# Mutating a minibinder against a Pikeienuella monooxygenase

The surface this binder covers centres on one helix of an antibiotic biosynthesis monooxygenase from Pikeienuella. Tryptophan, methionine and leucine give the helix an oily face, with charged residues around its edges.

Target sequence: MIVITGEIEFHPEDAWPAMSAALAMMESSAAEDGCFVYRFYADILNPRRFRVYEEWRDEAALQAHFRSPHMAVFQEKLGKLRVLDRRLYRMSVDVVASLGAGAGGV

The 69-residue minibinder meets this surface with its second and third helices.

Starting binder: DEIFEALKKALREADDPDSFLQALFDVEIYIAENDASGDEESKKEAKELRKLRKEVADKKAEEQAKKKQ

Backbone model:
């Protein structure tokens, strides 16, 4: 399993097109084969800063995502926005274990 | 119901990004509860709210783009 996570911060004036792009991208990416999770979160300390969290079955699924038409549309939309910061990380994950709902550790 | 109609109103009336984000939080809680219930009325309401939030965000982004031209 591959985890993608990162942060992207938008200029406050671009909040509407940033939210529009993020909602569209979540909907299209969630429908892809091999996508387990695809979600944007607004930072409670700065709601113009989004964290993306993605879970992909394997490399083939992730590469199909990178080549998707909706990725091309998303990148075009981002190119028109004032991005103040963008950091993205990839992690290879061998084991996933649930701590259970309401278990300690948060 | 009253909560469902109030959420639609909050989405439609959001004029600024922060009011819209607040409406999104309230809507997401409602959608998650409706998805867990499994009944058809709740699923229909969740689908309508997902459609509306996207429509509002798209419309606001388009309106902003026209004003910058």
């Amino acid at each position: 399993m591959i985890v993608i996570t990162g942060e992207i911060e938008f200029h406050p004036e671009d909040a509407w097109p940033a939210m529009s792009a993020a909602l569209a991208m979540m909907e299209s990416s969630a429908a892809e084969d091999g996508c387990f999770v695809y979600r944007f979160y607004a930072d409670i300390l700065n709601p113009r800063r989004f964290r993306v969290y993605e879970e992909w079955r394997d490399e083939a699924a992730l590469q199909a995502h990178f080549r998707s038409p909706h990725m091309a549309v998303f990148q075009e939309k981002l190119g028109k926005l004032r991005v103040l910061d963008r950091r993205l990380y990839r992690m290879s994950v061998d084991v996933v274990a649930s701590l259970g709902a309401g278990a300690g550790g948060v | 119901d009253e909560i469902f109609e109030a959420l639609k109103k909050a989405l439609r009336e959001a004029d600024d990004p922060d009011s819209f984000l607040q409406a999104l939080f309230d809507v997401e809680i409602y959608i998650a509860e409706n998805d867990a219930s499994g009944d058809e009325e709740s699923k229909k309401e969740a689908k309508e709210l997902r459609k509306l939030r996207k429509e509002v965000a798209d419309k606001k982004a388009e309106e902003q783009a026209k004003k910058k031209q």

Every effect reported here rests on a computed assessment of a predicted structure, and neither is measured. Each round mutates the running best, which at first is the starting binder.

## Round 1: L21A

Binder L21, on helix 2, rests against target M19 and P47. Carrying L21A, the design is predicted to bind far more weakly than the running best. No reliable pose emerges, probably because alanine is too short to reach those nonpolar neighbours.

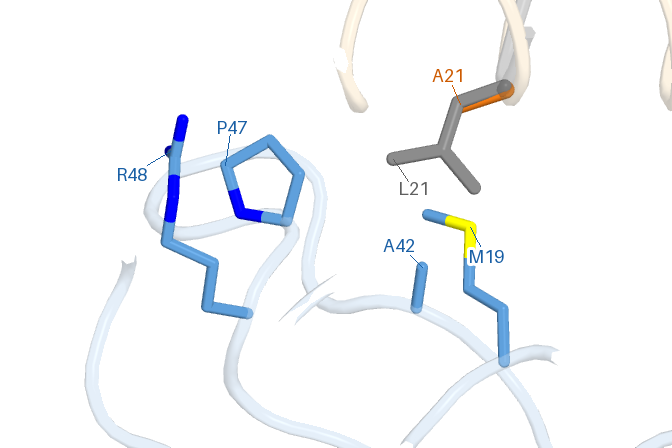
L21A near target M19, A42, P47 and R48, with the old side chain gray, the new one orange and target residues blue. Here and below, any dashes link polar atoms that lie close in one sampled model; some don't hold up in repeat predictions, and the text doesn't count them.

## Round 2: Q64N

On helix 3, binder Q64 hydrogen bonds to the backbone of target E13. Under Q64N, predicted binding is essentially unaffected, and Q64 stays. The shorter amide keeps the bond and also touches target P17, so either length seems to serve.

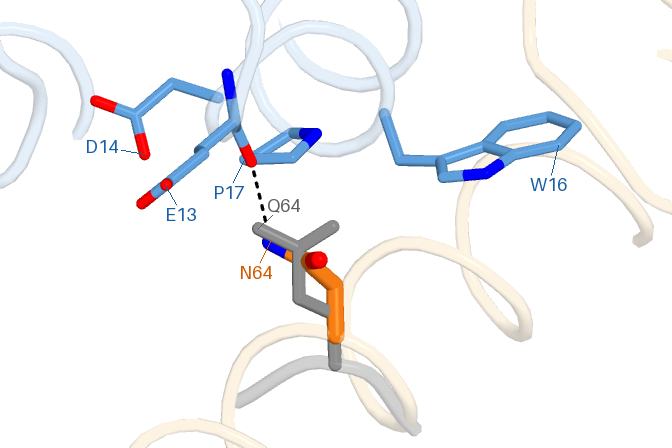
Q64N beside target E13, D14, W16 and P17.

## Round 3: E28Y and A61Q

Binder E28, on helix 2, forms a salt bridge with target R39, while A61, on helix 3, sits against target P17. The pair appears to impair modelled binding severely, leaving the binder's placement uncertain. Lost charge at 28 or added bulk at 61 could be responsible.

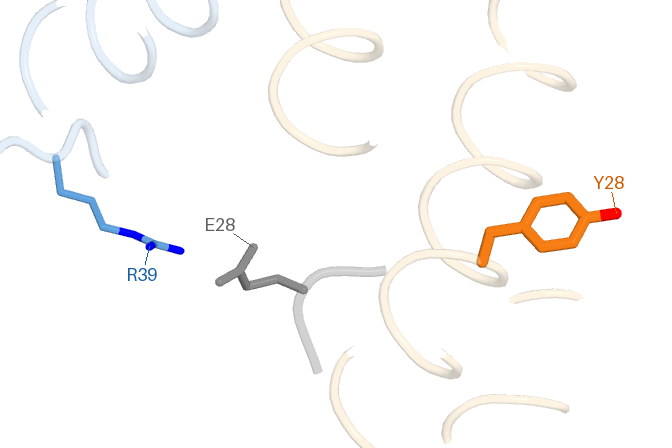
E28Y near target R39, with the variant laid onto the earlier design's pose.

## Round 4: R53V

Binder R53, on helix 3, only grazes target L23. The R53V variant is predicted to associate far less readily and has no dependable pose. So light a contact hardly explains this, though valine's branching close to the backbone may unsettle the helix.

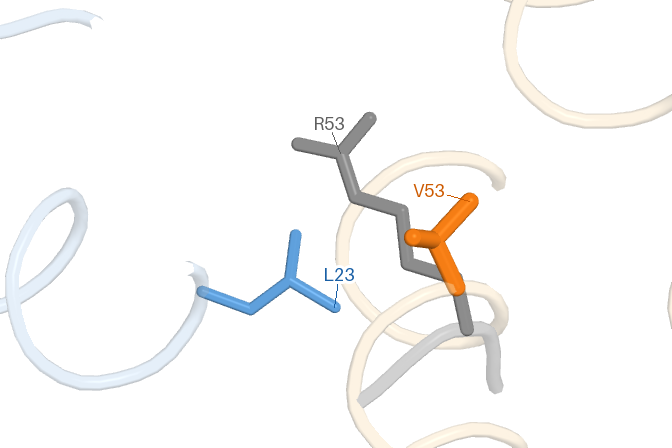
R53V beside target L23.

## Round 5: E28S and R53L

These mutations replace the binder glutamate paired with target R39 and the arginine brushing target L23. Carrying both, the design is expected to be a much weaker binder, and it cannot be placed with confidence. Leucine suits helices, but its effect cannot be separated from that of E28S.

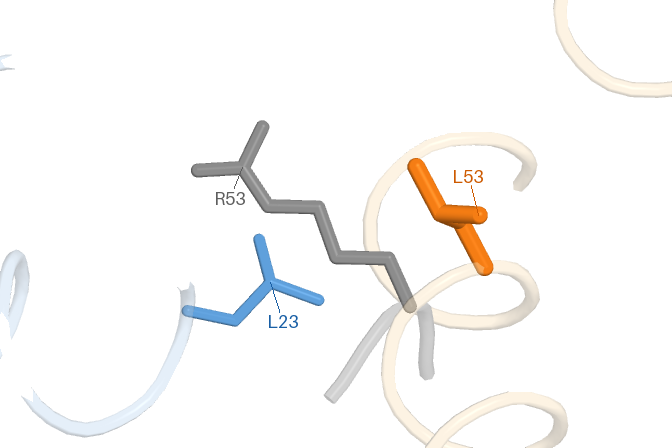
R53L beside target L23.

## Round 6: E28S

Now serine alone replaces the binder's partner for target R39. Under E28S, computed binding is far worse, again without a settled pose. A short, neutral side chain cannot keep the salt bridge, which seems to be an anchor. This loss could account for round 5 by itself.

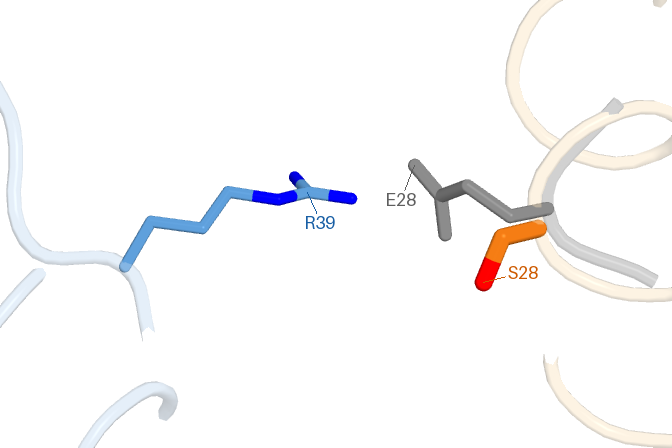
E28S near target R39, with the variant overlaid on the earlier design's pose.

## Round 7: V56I

Binder V56, on helix 3, makes no consistent contact with the target. V56I appears to have no real effect on predicted binding and is not kept. Isoleucine also stays clear of the interface, and binder L21 loses its contact with target M19 at no evident cost.

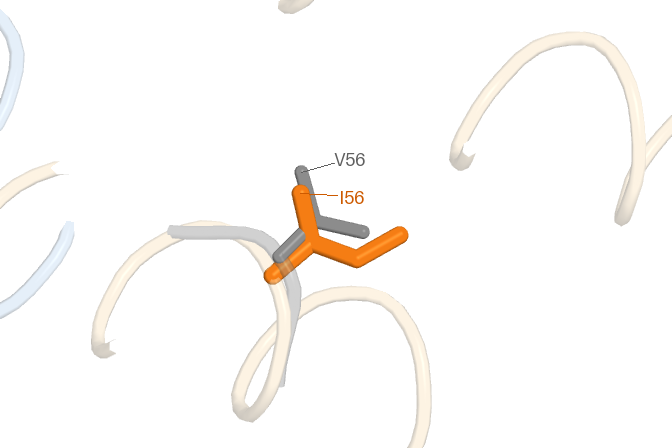
V56I, with no target residue close enough to draw.

## Round 8: K60V

Binder K60, on helix 3, lies against target W16. The K60V variant is modelled as associating much less readily, with no trustworthy pose. Lysine's long carbon chain probably covers the tryptophan ring in a way valine cannot.

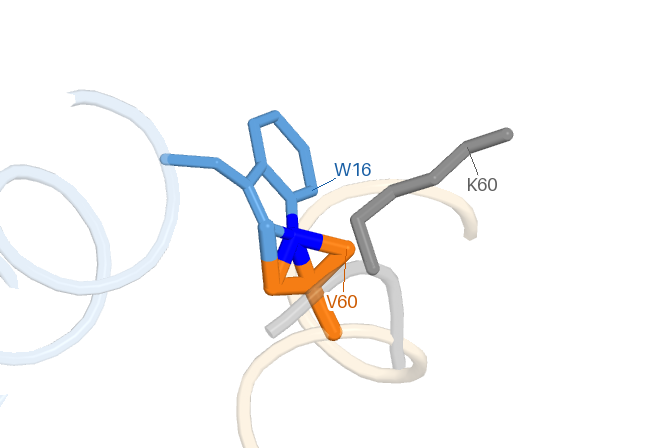
K60V beside target W16.

## Round 9: K54Q

Binder K54, on helix 3, makes a salt bridge with target E27. Carrying K54Q, the design is predicted to bind more strongly, and it becomes the running best. Glutamine hydrogen bonds to the backbone of target S20 and A24 and nestles against L23 and A24. This close fit to the target helix is likely worth more than the charge pair it replaces.

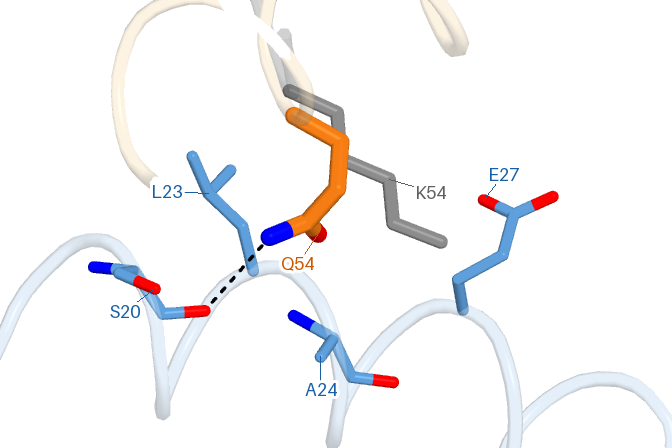
K54Q among target S20, L23, A24 and E27.

## Round 10: P17L and E28L

The binder's own P17, on helix 2, touches target A15 and W16, and its E28 pairs with target R39. Under the two leucines, predicted binding is far worse and no convincing pose remains. Losing the salt bridge may be enough, so the role of P17L is unclear.

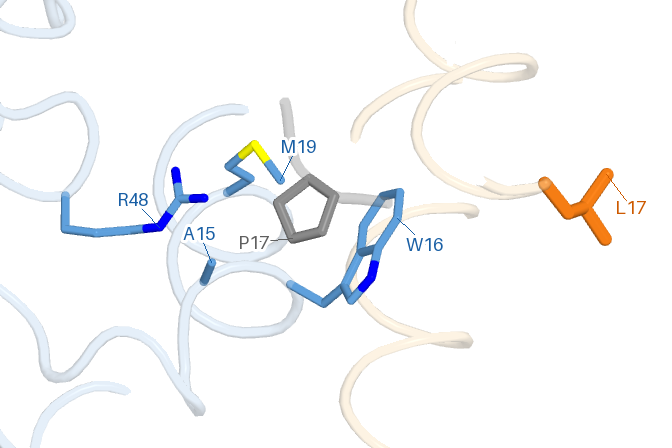
P17L near target A15, W16, M19 and R48, with the variant laid onto the earlier design's pose.

## Round 11: F25G and N34L

Binder F25 and N34 both lie on helix 2, without lasting target contacts. Together, F25G and N34L appear to improve computed binding, and both join K54Q in the running best. Neither new residue engages the target, although binder P17 gains a contact with target M19. The helix may sit a little differently, but the contacts give no direct explanation, and neither mutation can claim the credit alone.

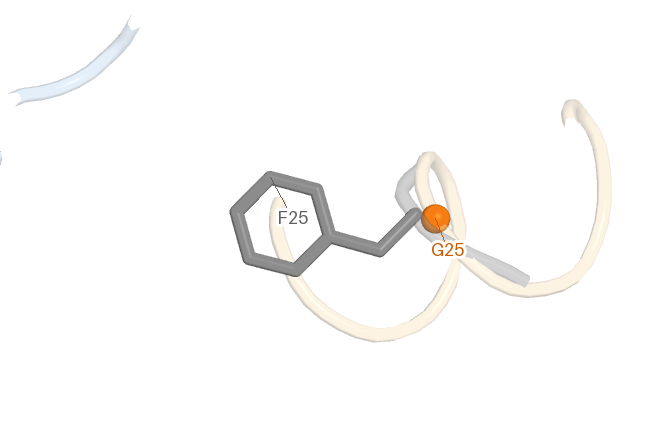
F25G, with no target residue near enough to show.

## Round 12: A61L

Binder A61 now sits against both target W16 and P17. The A61L variant is expected to associate less readily than the running best. Leucine keeps both contacts, but the salt bridge from binder K68 to target D14 disappears. The extra bulk may nudge the end of helix 3 away.

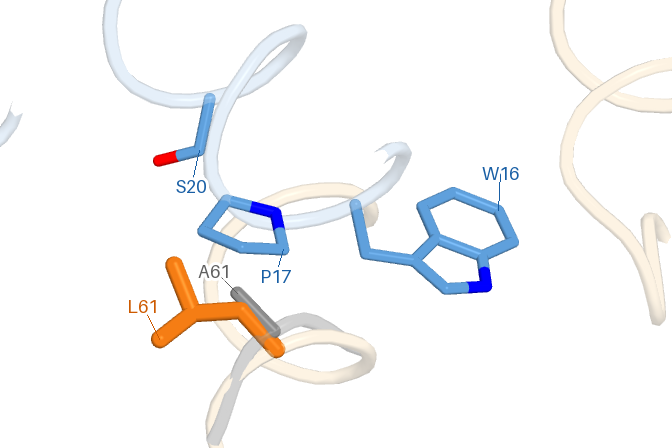
A61L beside target W16, P17 and S20.

## Round 13: P17R and D58Y

Binder P17 touches target A15, W16 and M19, while D58, on helix 3, hydrogen bonds to target S20. Carrying both mutations, the binder is predicted to be far weaker.

The arginine meets target M19 and P47 and bonds to the P47 backbone, while the tyrosine merely skims S20. Binder D18 loses its salt bridge with target R48, and binder Q54 loses its backbone bonds. The larger side chains seem to disturb both helices, though their shares are unknown.

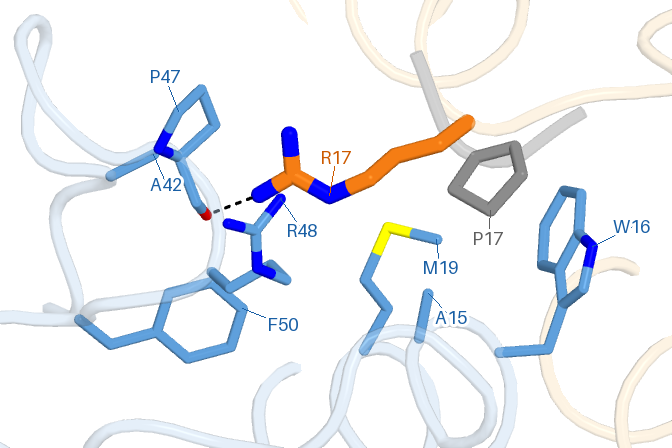
P17R among target A15, W16, M19, P47 and R48.

## Round 14: F20M and L21Q

On helix 2, binder F20 presses against target W16, M19 and L23, and L21 now contacts target M19 and A42. Under F20M with L21Q, modelled binding is much worse.

Methionine keeps W16 and M19 but misses L23. Glutamine keeps M19 and trades A42 for a hydrogen bond to target R48. Binder L24 picks up target M19 and L23, while binder P17 loses M19. The new contacts probably cannot replace an aromatic ring and a leucine on this oily patch.

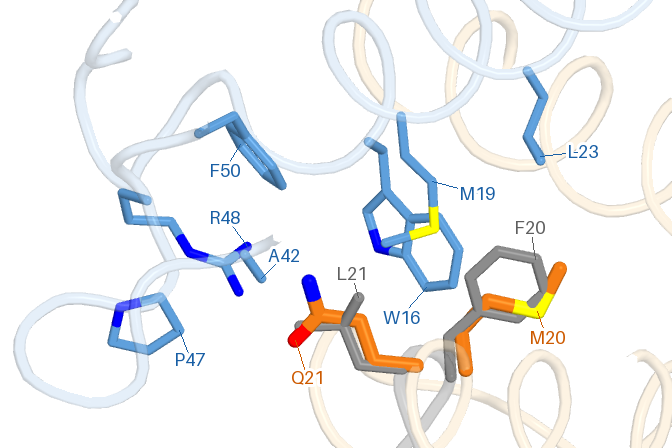
F20M and L21Q among target W16, M19, L23, A42 and R48.

## Round 15: L21Y and A61I

Binder L21 touches target M19 and A42, and binder A61 touches target W16 and P17. Enlarging both appears to impair predicted binding greatly.

Tyrosine keeps only A42, while isoleucine retains both neighbours. Binder Q54 gains a hydrogen bond to target S20 but loses L23. Binder K68 parts from target D14, as it did with A61L, again suggesting crowding at 61, though tyrosine may also fit poorly.

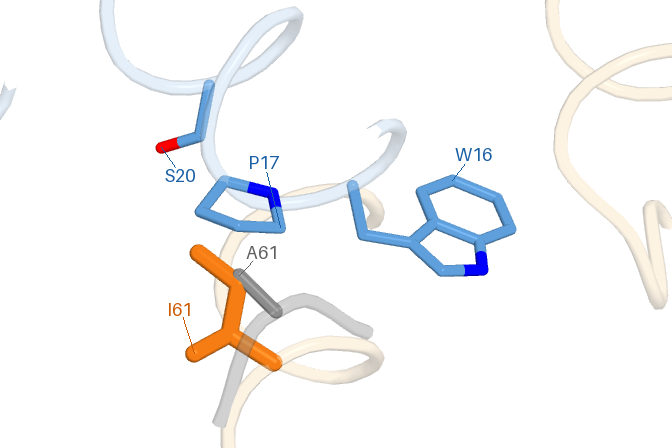
A61I beside target W16, P17 and S20.

## Round 16: E28A and Q54M

Binder E28 pairs with target R39, while Q54 bonds to the backbone of target S20 and A24 and leans on L23 and A24. The double variant is predicted to associate less readily and is dropped. Alanine scarcely reaches R39, and methionine lies against target L23 and E27 without the backbone bonds. Either polar loss could explain the decline.

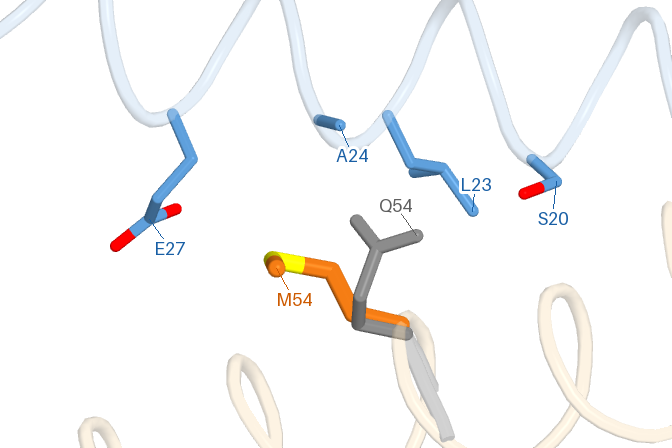
Q54M among target S20, L23, A24 and E27.

## The final design

The overall best carries K54Q, F25G and N34L, and its predicted binding is far better than the starting binder's, with a confidently modelled interface.

Final binder: DEIFEALKKALREADDPDSFLQALGDVEIYIAELDASGDEESKKEAKELRKLRQEVADKKAEEQAKKKQ

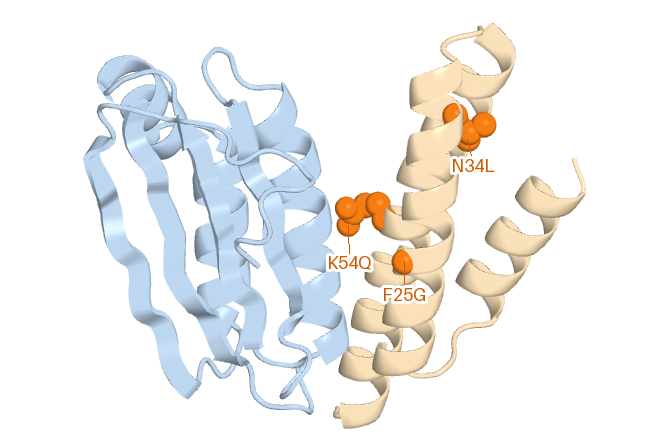
The final complex, with the target pale blue, the binder pale orange and side chains that differ from the start as orange spheres.

## What this target wants

The predictions favor nonpolar cover for target W16, M19, L23 and A42, supplied by binder P17, F20, L21 and the long chain of K60. Around that core, they favor an acid at binder position 28 for target R39, and glutamine at 54 to grip the target helix's backbone. Binder D18, D58 and K68 keep polar links to target R48, S20 and D14, though none is mutated alone. Either amide serves at 64, position 56 tolerates isoleucine, and G25 with L34 is favored as a pair, for unclear reasons.

The same predictions argue against shrinking binder L21, putting valine at 53 or 60, enlarging A61, or removing the charge at 28.